Mutating an antibody Fv against a mycobacterial DUF4352 domain-containing protein

The target was a DUF4352 domain-containing protein from Mycobacteriaceae, possibly a single domain of it, and the binder was an antibody Fv. All structures and binding effects described here were computational predictions, with no experimental measurements behind them.

Target sequence: MNRSPTRFGPPLPAGTVLTVLDVDRSGTPDQGYCTAVITDGTTRWTAEGVGGYTPIPPEGVTSLCNLPGPVQFTFLLPDDVVPTALDVTNNGQITVRMVL

Starting design: VH: QVQLQESGPGLVKPSETLSLTCTVSGGTINLEDYSFGWIRQPPGKGLEWIGSIHGGGITNYNPSLKSRVTISVDTSKNQFSLKMNSMTAADTAVYYCARSYLTYRPRTEPLRRDIIQYWGQGTLVTVSS VL: QSALTQPPSVSGAPGQRVAISCTGSSANIGPRGYVHWYQQLPRTAPKLLIYGNFQRFSGVPDRFSGSQSGTSASLVITGLQPEDEADYFCQSTDANTGYIVFGTGTKVTVL

Folding the sequences together gives this model.
Amino acid sequence: MNRSPTRFGPPLPAGTVLTVLDVDRSGTPDQGYCTAVITDGTTRWTAEGVGGYTPIPPEGVTSLCNLPGPVQFTFLLPDDVVPTALDVTNNGQITVRMVL
Amino acid sequence: QVQLQESGPGLVKPSETLSLTCTVSGGTINLEDYSFGWIRQPPGKGLEWIGSIHGGGITNYNPSLKSRVTISVDTSKNQFSLKMNSMTAADTAVYYCARSYLTYRPRTEPLRRDIIQYWGQGTLVTVSS
Amino acid sequence: QSALTQPPSVSGAPGQRVAISCTGSSANIGPRGYVHWYQQLPRTAPKLLIYGNFQRFSGVPDRFSGSQSGTSASLVITGLQPEDEADYFCQSTDANTGYIVFGTGTKVTVL
Repeated sequence: MNRSPTRFGPPLPAGTVLTVLDVDRSGTPDQGYCTAVITDGTTRWTAEGVGGYTPIPPEGVTSLCNLPGPVQFTFLLPDDVVPTALDVTNNGQITVRMVL
Repeated sequence: QVQLQESGPGLVKPSETLSLTCTVSGGTINLEDYSFGWIRQPPGKGLEWIGSIHGGGITNYNPSLKSRVTISVDTSKNQFSLKMNSMTAADTAVYYCARSYLTYRPRTEPLRRDIIQYWGQGTLVTVSS
Repeated sequence: QSALTQPPSVSGAPGQRVAISCTGSSANIGPRGYVHWYQQLPRTAPKLLIYGNFQRFSGVPDRFSGSQSGTSASLVITGLQPEDEADYFCQSTDANTGYIVFGTGTKVTVL
């Protein structure tokens, strides 16, 4: 898990950190609306594009949730949150759960 | 380490067609995450975008060049190409191929951010009679 | 056909700070546009330095930084080194047309 605030550009929204996860979903591409949700057991956050904060993925990692292989997801989380799970969803249904 | 290498003639006569090829190594052509395109730089001058190709063969061309330009991809050879018709002396430049990372937002697709991640070394094309 | 405006040149002594401005419009810098920066050493291809206004590309020293305010962006080089002598270009994508737009270029001279 990579959490890095911006040093020399506009600050992240107050009280937040950027959380970047690569999720390996080898095999089956999703059909329909694909996204991810991260949770600390109490609250859920949906992955979103974070504009200029979104890093370029490493080679071999895609930013597109519907493609096979490792997928990069990006979240803005409150800085006091410790995530415990990440769910990849297709049309609201969990297709992969990753315990963190 | 993805690398891009231009190939083609360095000398073109006026009114003829320029044909350049870019070979991608260290990775495959992925039109879903990336666009592939061409940029030129006349000697001692700035950079001018020519055009690009991405997802499903969608092309986007500089409007000042659009009538003369075709960009295409051959995925079996891991190559993409530039054709530019009706060359003149004003087209003398170093030509670069490039791979750009595209940031897609499903609800804001027109807000592309073409980040030109890797450039070829460049090839000088001189237009002279 | 609009270009982003940069100063033609800036200079500084080794160890000093230089800043390069990049001025555009609301269609290409600001809420609807992100600025990327490229270094072009003499007789070489440009190389990506900064993307998304402020993110350093892999291997770029932290003495290079980017920022954006209003319809302008800035590249700052601190601790200027002789090897930083190069041309620097900003670039964005116009939100209305989808066209890639380059800045006019800035020559950095190290005194």

Residues are numbered sequentially along each chain, not by an antibody convention. Binder residues are labelled heavy or light.

The starting design sat mainly on the target's loop residues from Gly51 to Leu67. Heavy Asp33 hydrogen-bonded to target Thr62 and Ser63, and heavy Arg99 formed a salt bridge with target Glu59. Heavy Tyr101 and Ile115 and light Tyr51 and Phe57 gathered around target Ile56, while light Tyr34, Phe54 and Gln55 lay near target Gly52. Each new design was compared with the parent sequence, the best found up to that point.

1. For heavy Asp33Val + light Gln55Asn, predicted binding was higher, and this design became the parent sequence. In CDR-H1, Val33 gave up the aspartate's hydrogen bonds and packed against target Gly60, Val61 and Thr62. In CDR-L2, the shorter Asn55 still bonded to the backbone of target Gly52 and Thr54 but let go of Tyr53. The pose shifted, and heavy Tyr34 and Tyr101 gained bonds to the target backbone. Replacing a charge with a compact nonpolar group may have helped, though neither mutation was tested alone.

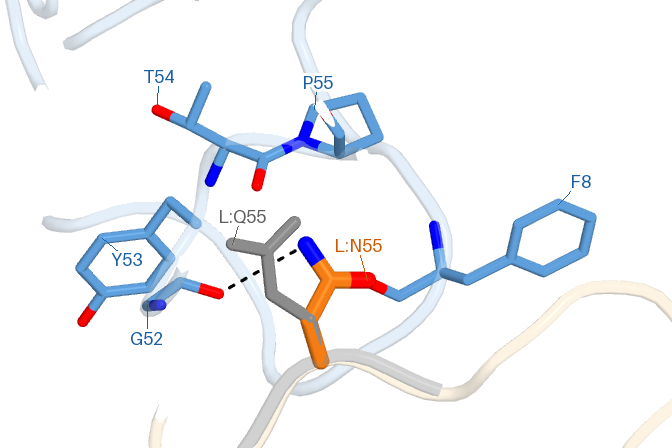
Light Gln55Asn near target Gly52, Tyr53 and Thr54, with the earlier binder laid onto the new pose, the old side chain gray, the new one orange and the target blue. Dashes in these pictures mark polar contacts in a single prediction; a bond that most other predictions lack is treated as absent in the text.

2. Predicted binding by the heavy Tyr34Pro + Arg112Tyr variant trailed far behind that of the parent sequence, and no reliable pose emerged. Heavy Tyr34 had packed against target Gly60 and bonded to its backbone, whereas heavy Arg112 had no stable contact. Proline cannot donate a hydrogen bond and may also have distorted CDR-H1.

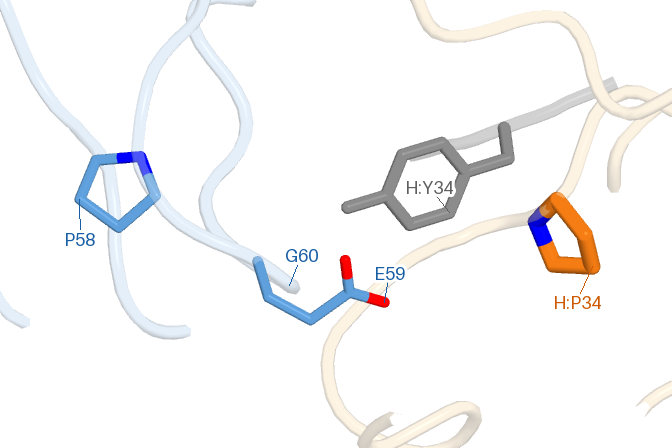
Heavy Tyr34Pro beside target Pro58, Glu59 and Gly60, overlaid on the parent's pose.

3. With heavy Ile115Asp + light Tyr34Phe + light Phe54Lys + light Arg56Leu, predicted affinity decreased sharply, and the binder could not be placed with confidence. In the parent, these residues had rested on target Ile56, Gly51, the Pro10/Gly52/Tyr53 patch and Phe8, respectively. Introducing charges at two hydrophobic contacts was a plausible cause.

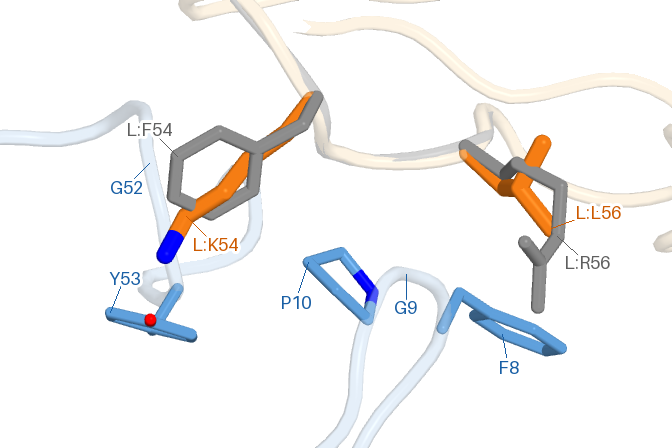
Light Phe54Lys + Arg56Leu near target Phe8, Pro10 and Tyr53, overlaid on the parent's pose.

4. In the model, heavy Arg107Met + heavy Thr108Leu + light Gly52Pro + light Phe54Tyr was a large loss for binding. Light Gly52 had made a backbone-to-backbone hydrogen bond with target Gly52, and proline barely reached that spot. Light Tyr54 kept target Pro10 but lost Gly52 and Tyr53, and heavy Thr103 lost its bond to the target Val50 backbone. The mutated heavy positions had only grazed the target, so a disturbed CDR-L2 seemed the likelier explanation.

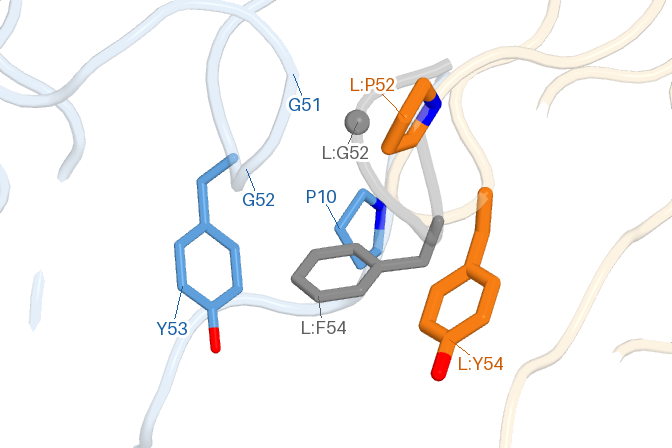
Light Phe54Tyr + Gly52Pro with target Pro10, Gly51, Gly52 and Tyr53.

5. For heavy Phe36Trp + Arg107Pro + Thr108Ser + Glu109Pro, predicted binding was higher, and this design became the parent sequence for the comparisons that followed. Heavy Ser108 and Pro109 in CDR-H3 now packed against target Tyr33, which the old residues had at most brushed. Heavy Trp36 and Pro107 made no lasting contact. The prolines may have steadied the long loop against the aromatic ring, but no single mutation could be credited.

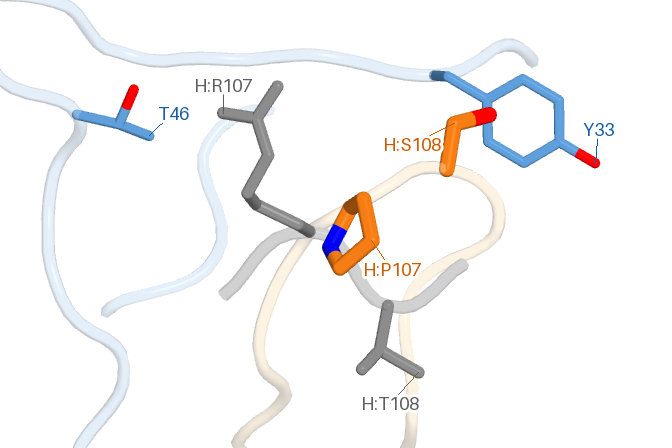
Heavy Arg107Pro + Thr108Ser with target Tyr33 and Thr46.

6. Predicted binding by the heavy Glu32Tyr + light Tyr51Asn variant fell short of that of the parent sequence. Heavy Tyr32 made fuller contact with target Leu67. However, the framework residue light Tyr51 had spanned target Gly51, Pro55 and Ile56 and bonded to the Ile56 backbone, and asparagine retained only the packing on Ile56. Losing the ring's reach probably outweighed the new contacts.

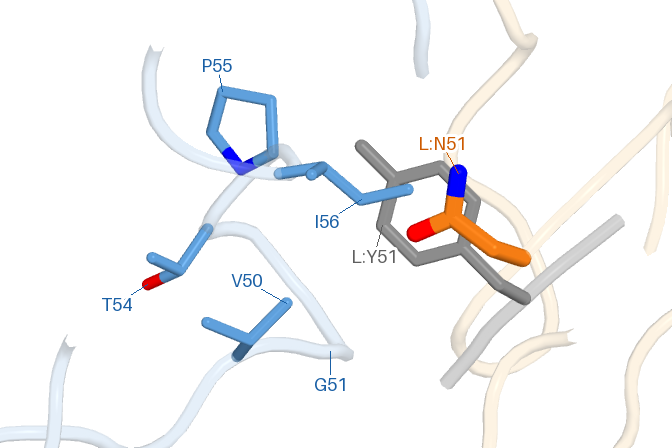
Light Tyr51Asn with target Gly51, Pro55 and Ile56.

7. With heavy Val33Leu + light Tyr34Thr, predicted affinity dropped steeply, and no dependable pose was found. Leucine may have fitted poorly where valine had met target Gly60 to Thr62. Alternatively, threonine may have been too short to replace the CDR-L1 ring lying on target Gly51.

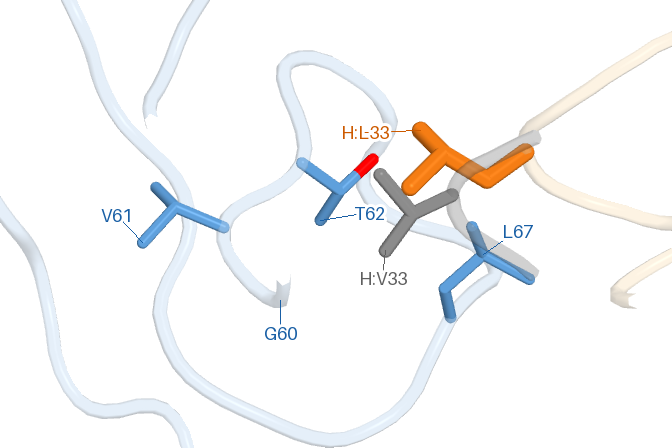
Heavy Val33Leu with target Gly60, Val61, Thr62 and Leu67.

8. By computation, heavy Val33Ile + Tyr34Arg + Leu102Lys + Ile115Phe was a major loss for binding, with the pose left uncertain. The mutations altered the residues facing target Gly60 to Thr62, placed a charge near target Leu64 and enlarged a side chain that had packed on target Ile56. Without a trustworthy structure, their effects could not be separated.

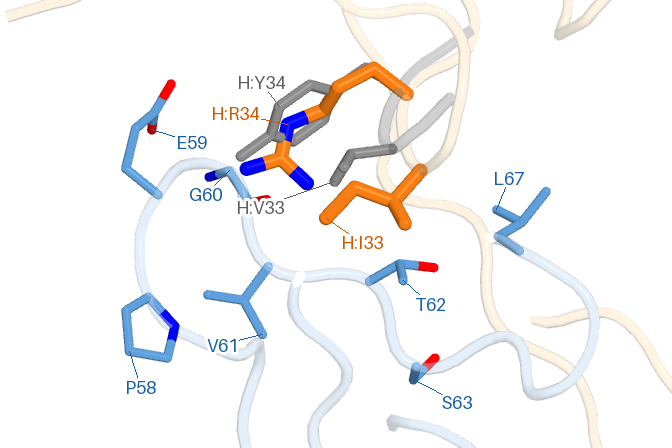
Heavy Val33Ile + Tyr34Arg along target Pro58 to Ser63, overlaid on the parent's pose.

9. For heavy Tyr34Asn + Leu102Phe + Arg105Asn + Pro109Ala, predicted binding was lower. Heavy Phe102 gained packing on target Leu64, and position 105 remained out of contact. Heavy Asn34 lost the bond to target Gly60, and heavy Ala109 left target Tyr33. Heavy Val33 and Tyr101 also lost their hold on target Val61, suggesting that heavy Tyr34 had helped to seat its neighbours.

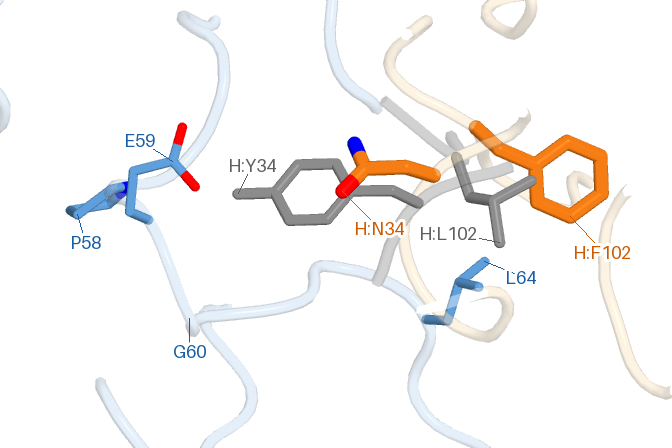
Heavy Tyr34Asn + Leu102Phe with target Glu59, Gly60 and Leu64.

10. Predicted binding by the light Gly52Thr + Asn55Tyr variant lagged far behind that of the parent sequence. Light Tyr55 spread over a broad patch that included target Thr6, Phe8, Pro10 and Pro55. Yet both mutated positions lost their hydrogen bonds to the target backbone, as did heavy Thr103. A wider contact surface apparently could not replace that close polar fit.

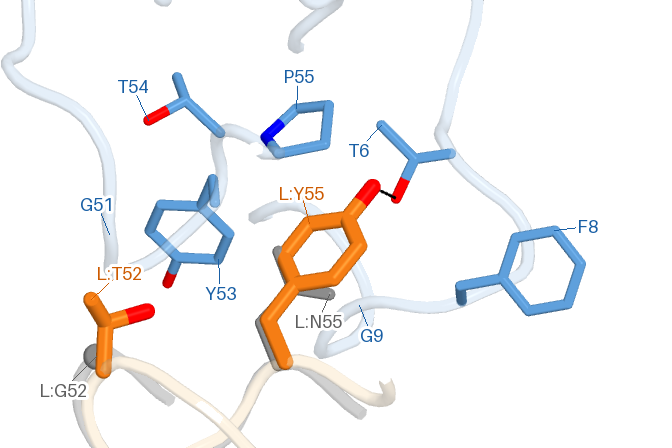
Light Asn55Tyr + Gly52Thr with target Thr6, Phe8, Gly51 and Thr54.

11. With heavy Val33Ile + heavy Arg99Lys + light Tyr34Ser + light Asn55Phe, predicted affinity decreased greatly. Heavy Ile33 kept the valine's contacts, and heavy Lys99 kept the salt bridge to target Glu59, which pointed toward the light chain as the cause. There, Ser34 no longer reached target Gly51. Light Phe55, like tyrosine before it, traded the bonds to target Gly52 and Thr54 for packing around target Phe8 to Pro10.

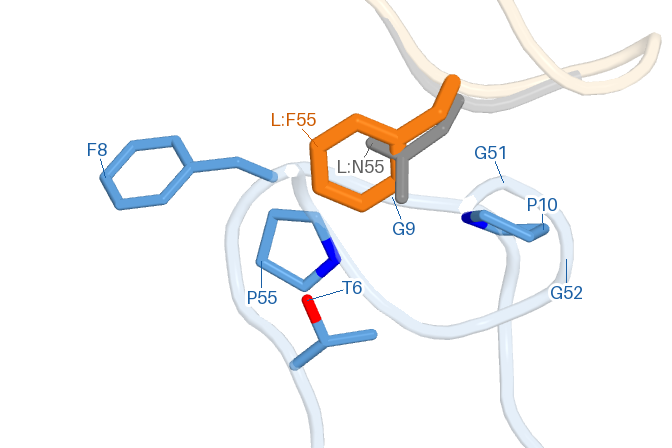
Light Asn55Phe with target Phe8, Gly9, Pro10, Gly52 and Pro55.

12. In the model, heavy Leu102Gly + Tyr104Asn was a severe loss for binding. Heavy Tyr104 had packed on target Leu64, with Leu102 marginally in touch, and neither replacement held that contact. The bonds from heavy Thr103 to target Val50 and from light Asn55 to target Thr54 also disappeared. Removing both bulky side chains may have loosened this part of CDR-H3.

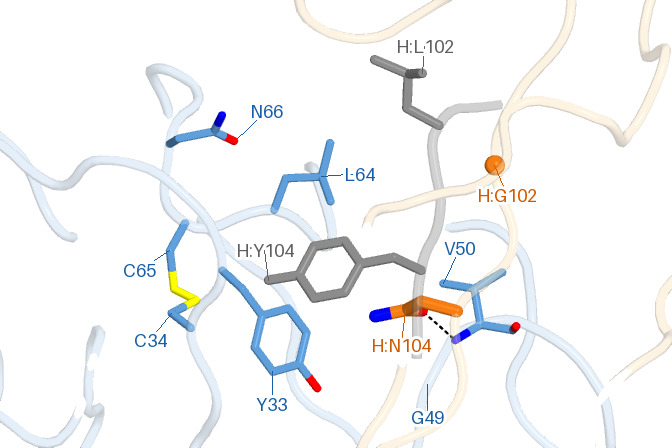
Heavy Tyr104Asn + Leu102Gly with target Tyr33, Gly49, Val50 and Leu64.

13. For heavy Tyr101Arg + Ile115Thr, predicted binding was much lower, and no convincing pose remained. Heavy Tyr101 had packed against target Val50, Ile56 and Pro57 while bonding to the backbone of Val61 and Ser63. A flexible, charged arginine was unlikely to fill both roles, and threonine offered target Ile56 less hydrophobic surface than isoleucine had.

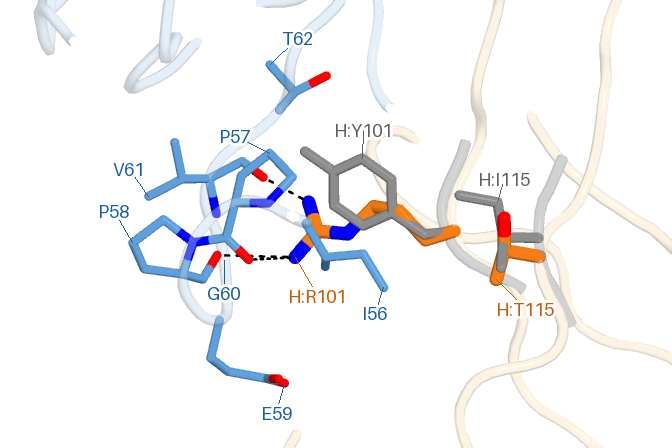
Heavy Tyr101Arg + Ile115Thr along target Ile56 to Thr62.

14. Predicted binding by the heavy Pro109Glu + Pro110Arg variant resembled that of the parent sequence, which was retained. Both prolines had rested on target Tyr33. Heavy Glu109 instead met target Cys65, heavy Arg110 only skimmed target Gly32 and Tyr33, and heavy Pro106 and Gln117 found new contacts. This part of the loop seemed adaptable, and the earlier gain evidently did not require Pro109.

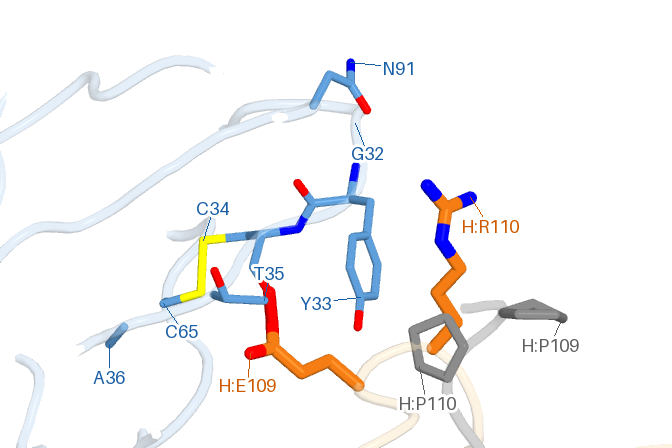
Heavy Pro109Glu + Pro110Arg near target Gly32, Tyr33 and Cys65, with the earlier binder laid onto the new pose.

15. With heavy Tyr104Ile + Arg105Gln, predicted affinity roughly matched that of the parent sequence, which again stayed in place. Heavy Ile104 preserved the packing on target Leu64, and Gln105, like arginine, made no stable contact. Set beside the asparagine variant, this suggested that position 104 needed hydrophobic bulk but not necessarily a ring.

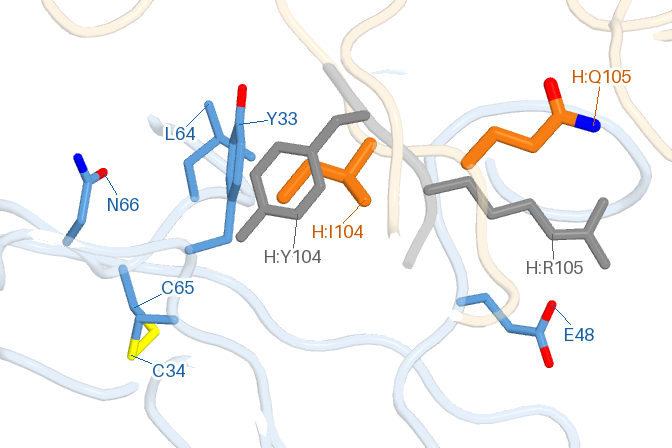
Heavy Tyr104Ile + Arg105Gln with target Tyr33, Leu64 and Cys65.

16. By computation, heavy Pro109Gly + light Tyr51Asp was a large loss for binding, and the pose could not be established. Heavy position 109, beside target Tyr33, had already tolerated glutamate, although glycine might have made the loop too flexible. The stronger suspect was light Asp51, which removed the ring and set a charge beside target Pro55 and Ile56.

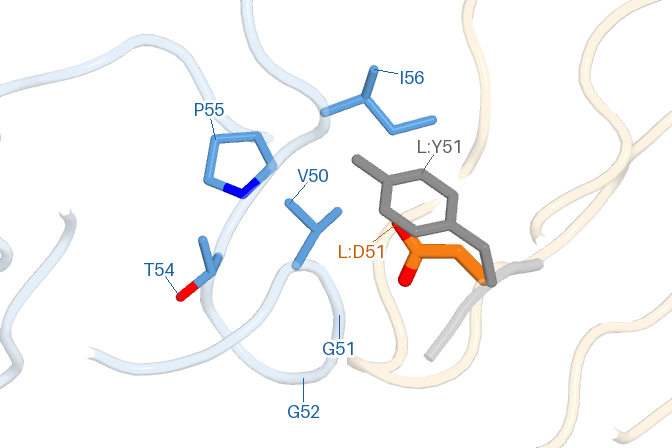
Light Tyr51Asp near target Gly51, Pro55 and Ile56, overlaid on the parent's pose.

The best design overall was design 5, which carried heavy Asp33Val + Phe36Trp + Arg107Pro + Thr108Ser + Glu109Pro together with light Gln55Asn. Its predicted binding was far better than that of the starting design, although the modelled interface was only moderately certain.

Final design: VH: QVQLQESGPGLVKPSETLSLTCTVSGGTINLEVYSWGWIRQPPGKGLEWIGSIHGGGITNYNPSLKSRVTISVDTSKNQFSLKMNSMTAADTAVYYCARSYLTYRPPSPPLRRDIIQYWGQGTLVTVSS VL: QSALTQPPSVSGAPGQRVAISCTGSSANIGPRGYVHWYQQLPRTAPKLLIYGNFNRFSGVPDRFSGSQSGTSASLVITGLQPEDEADYFCQSTDANTGYIVFGTGTKVTVL

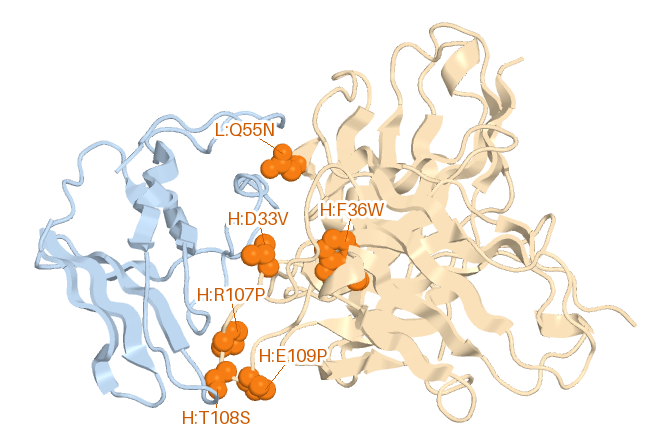
The whole final complex, with the target pale blue, the binder pale orange and side chains that differ from the start shown as orange spheres.

For this target, the predictions favored hydrophobic packing around Ile56 combined with hydrogen bonds to exposed loop backbone. Tyrosines at heavy 101 and light 51 supplied both, supported by heavy Ile115 and light Phe57. Along target Glu59 to Thr62, the favored arrangement was a compact nonpolar residue at heavy 33, tyrosine at heavy 34 and a positive charge at heavy 99. Around target Gly51 to Thr54, it was glycine at light 52, a short amide at light 55, tyrosine at light 34 and phenylalanine at light 54. Target Leu64 suited a hydrophobic side chain at heavy 104, whereas heavy 105, 109 and 110 allowed more variety.

The predictions disfavored charged or small polar residues around target Ile56, removal of the interface tyrosines at heavy 34 and 101 or light 34 and 51, and bulkier residues at light 52 or 55 that gave up backbone hydrogen bonds. Because every design combined several mutations, these preferences remained inferences about individual positions.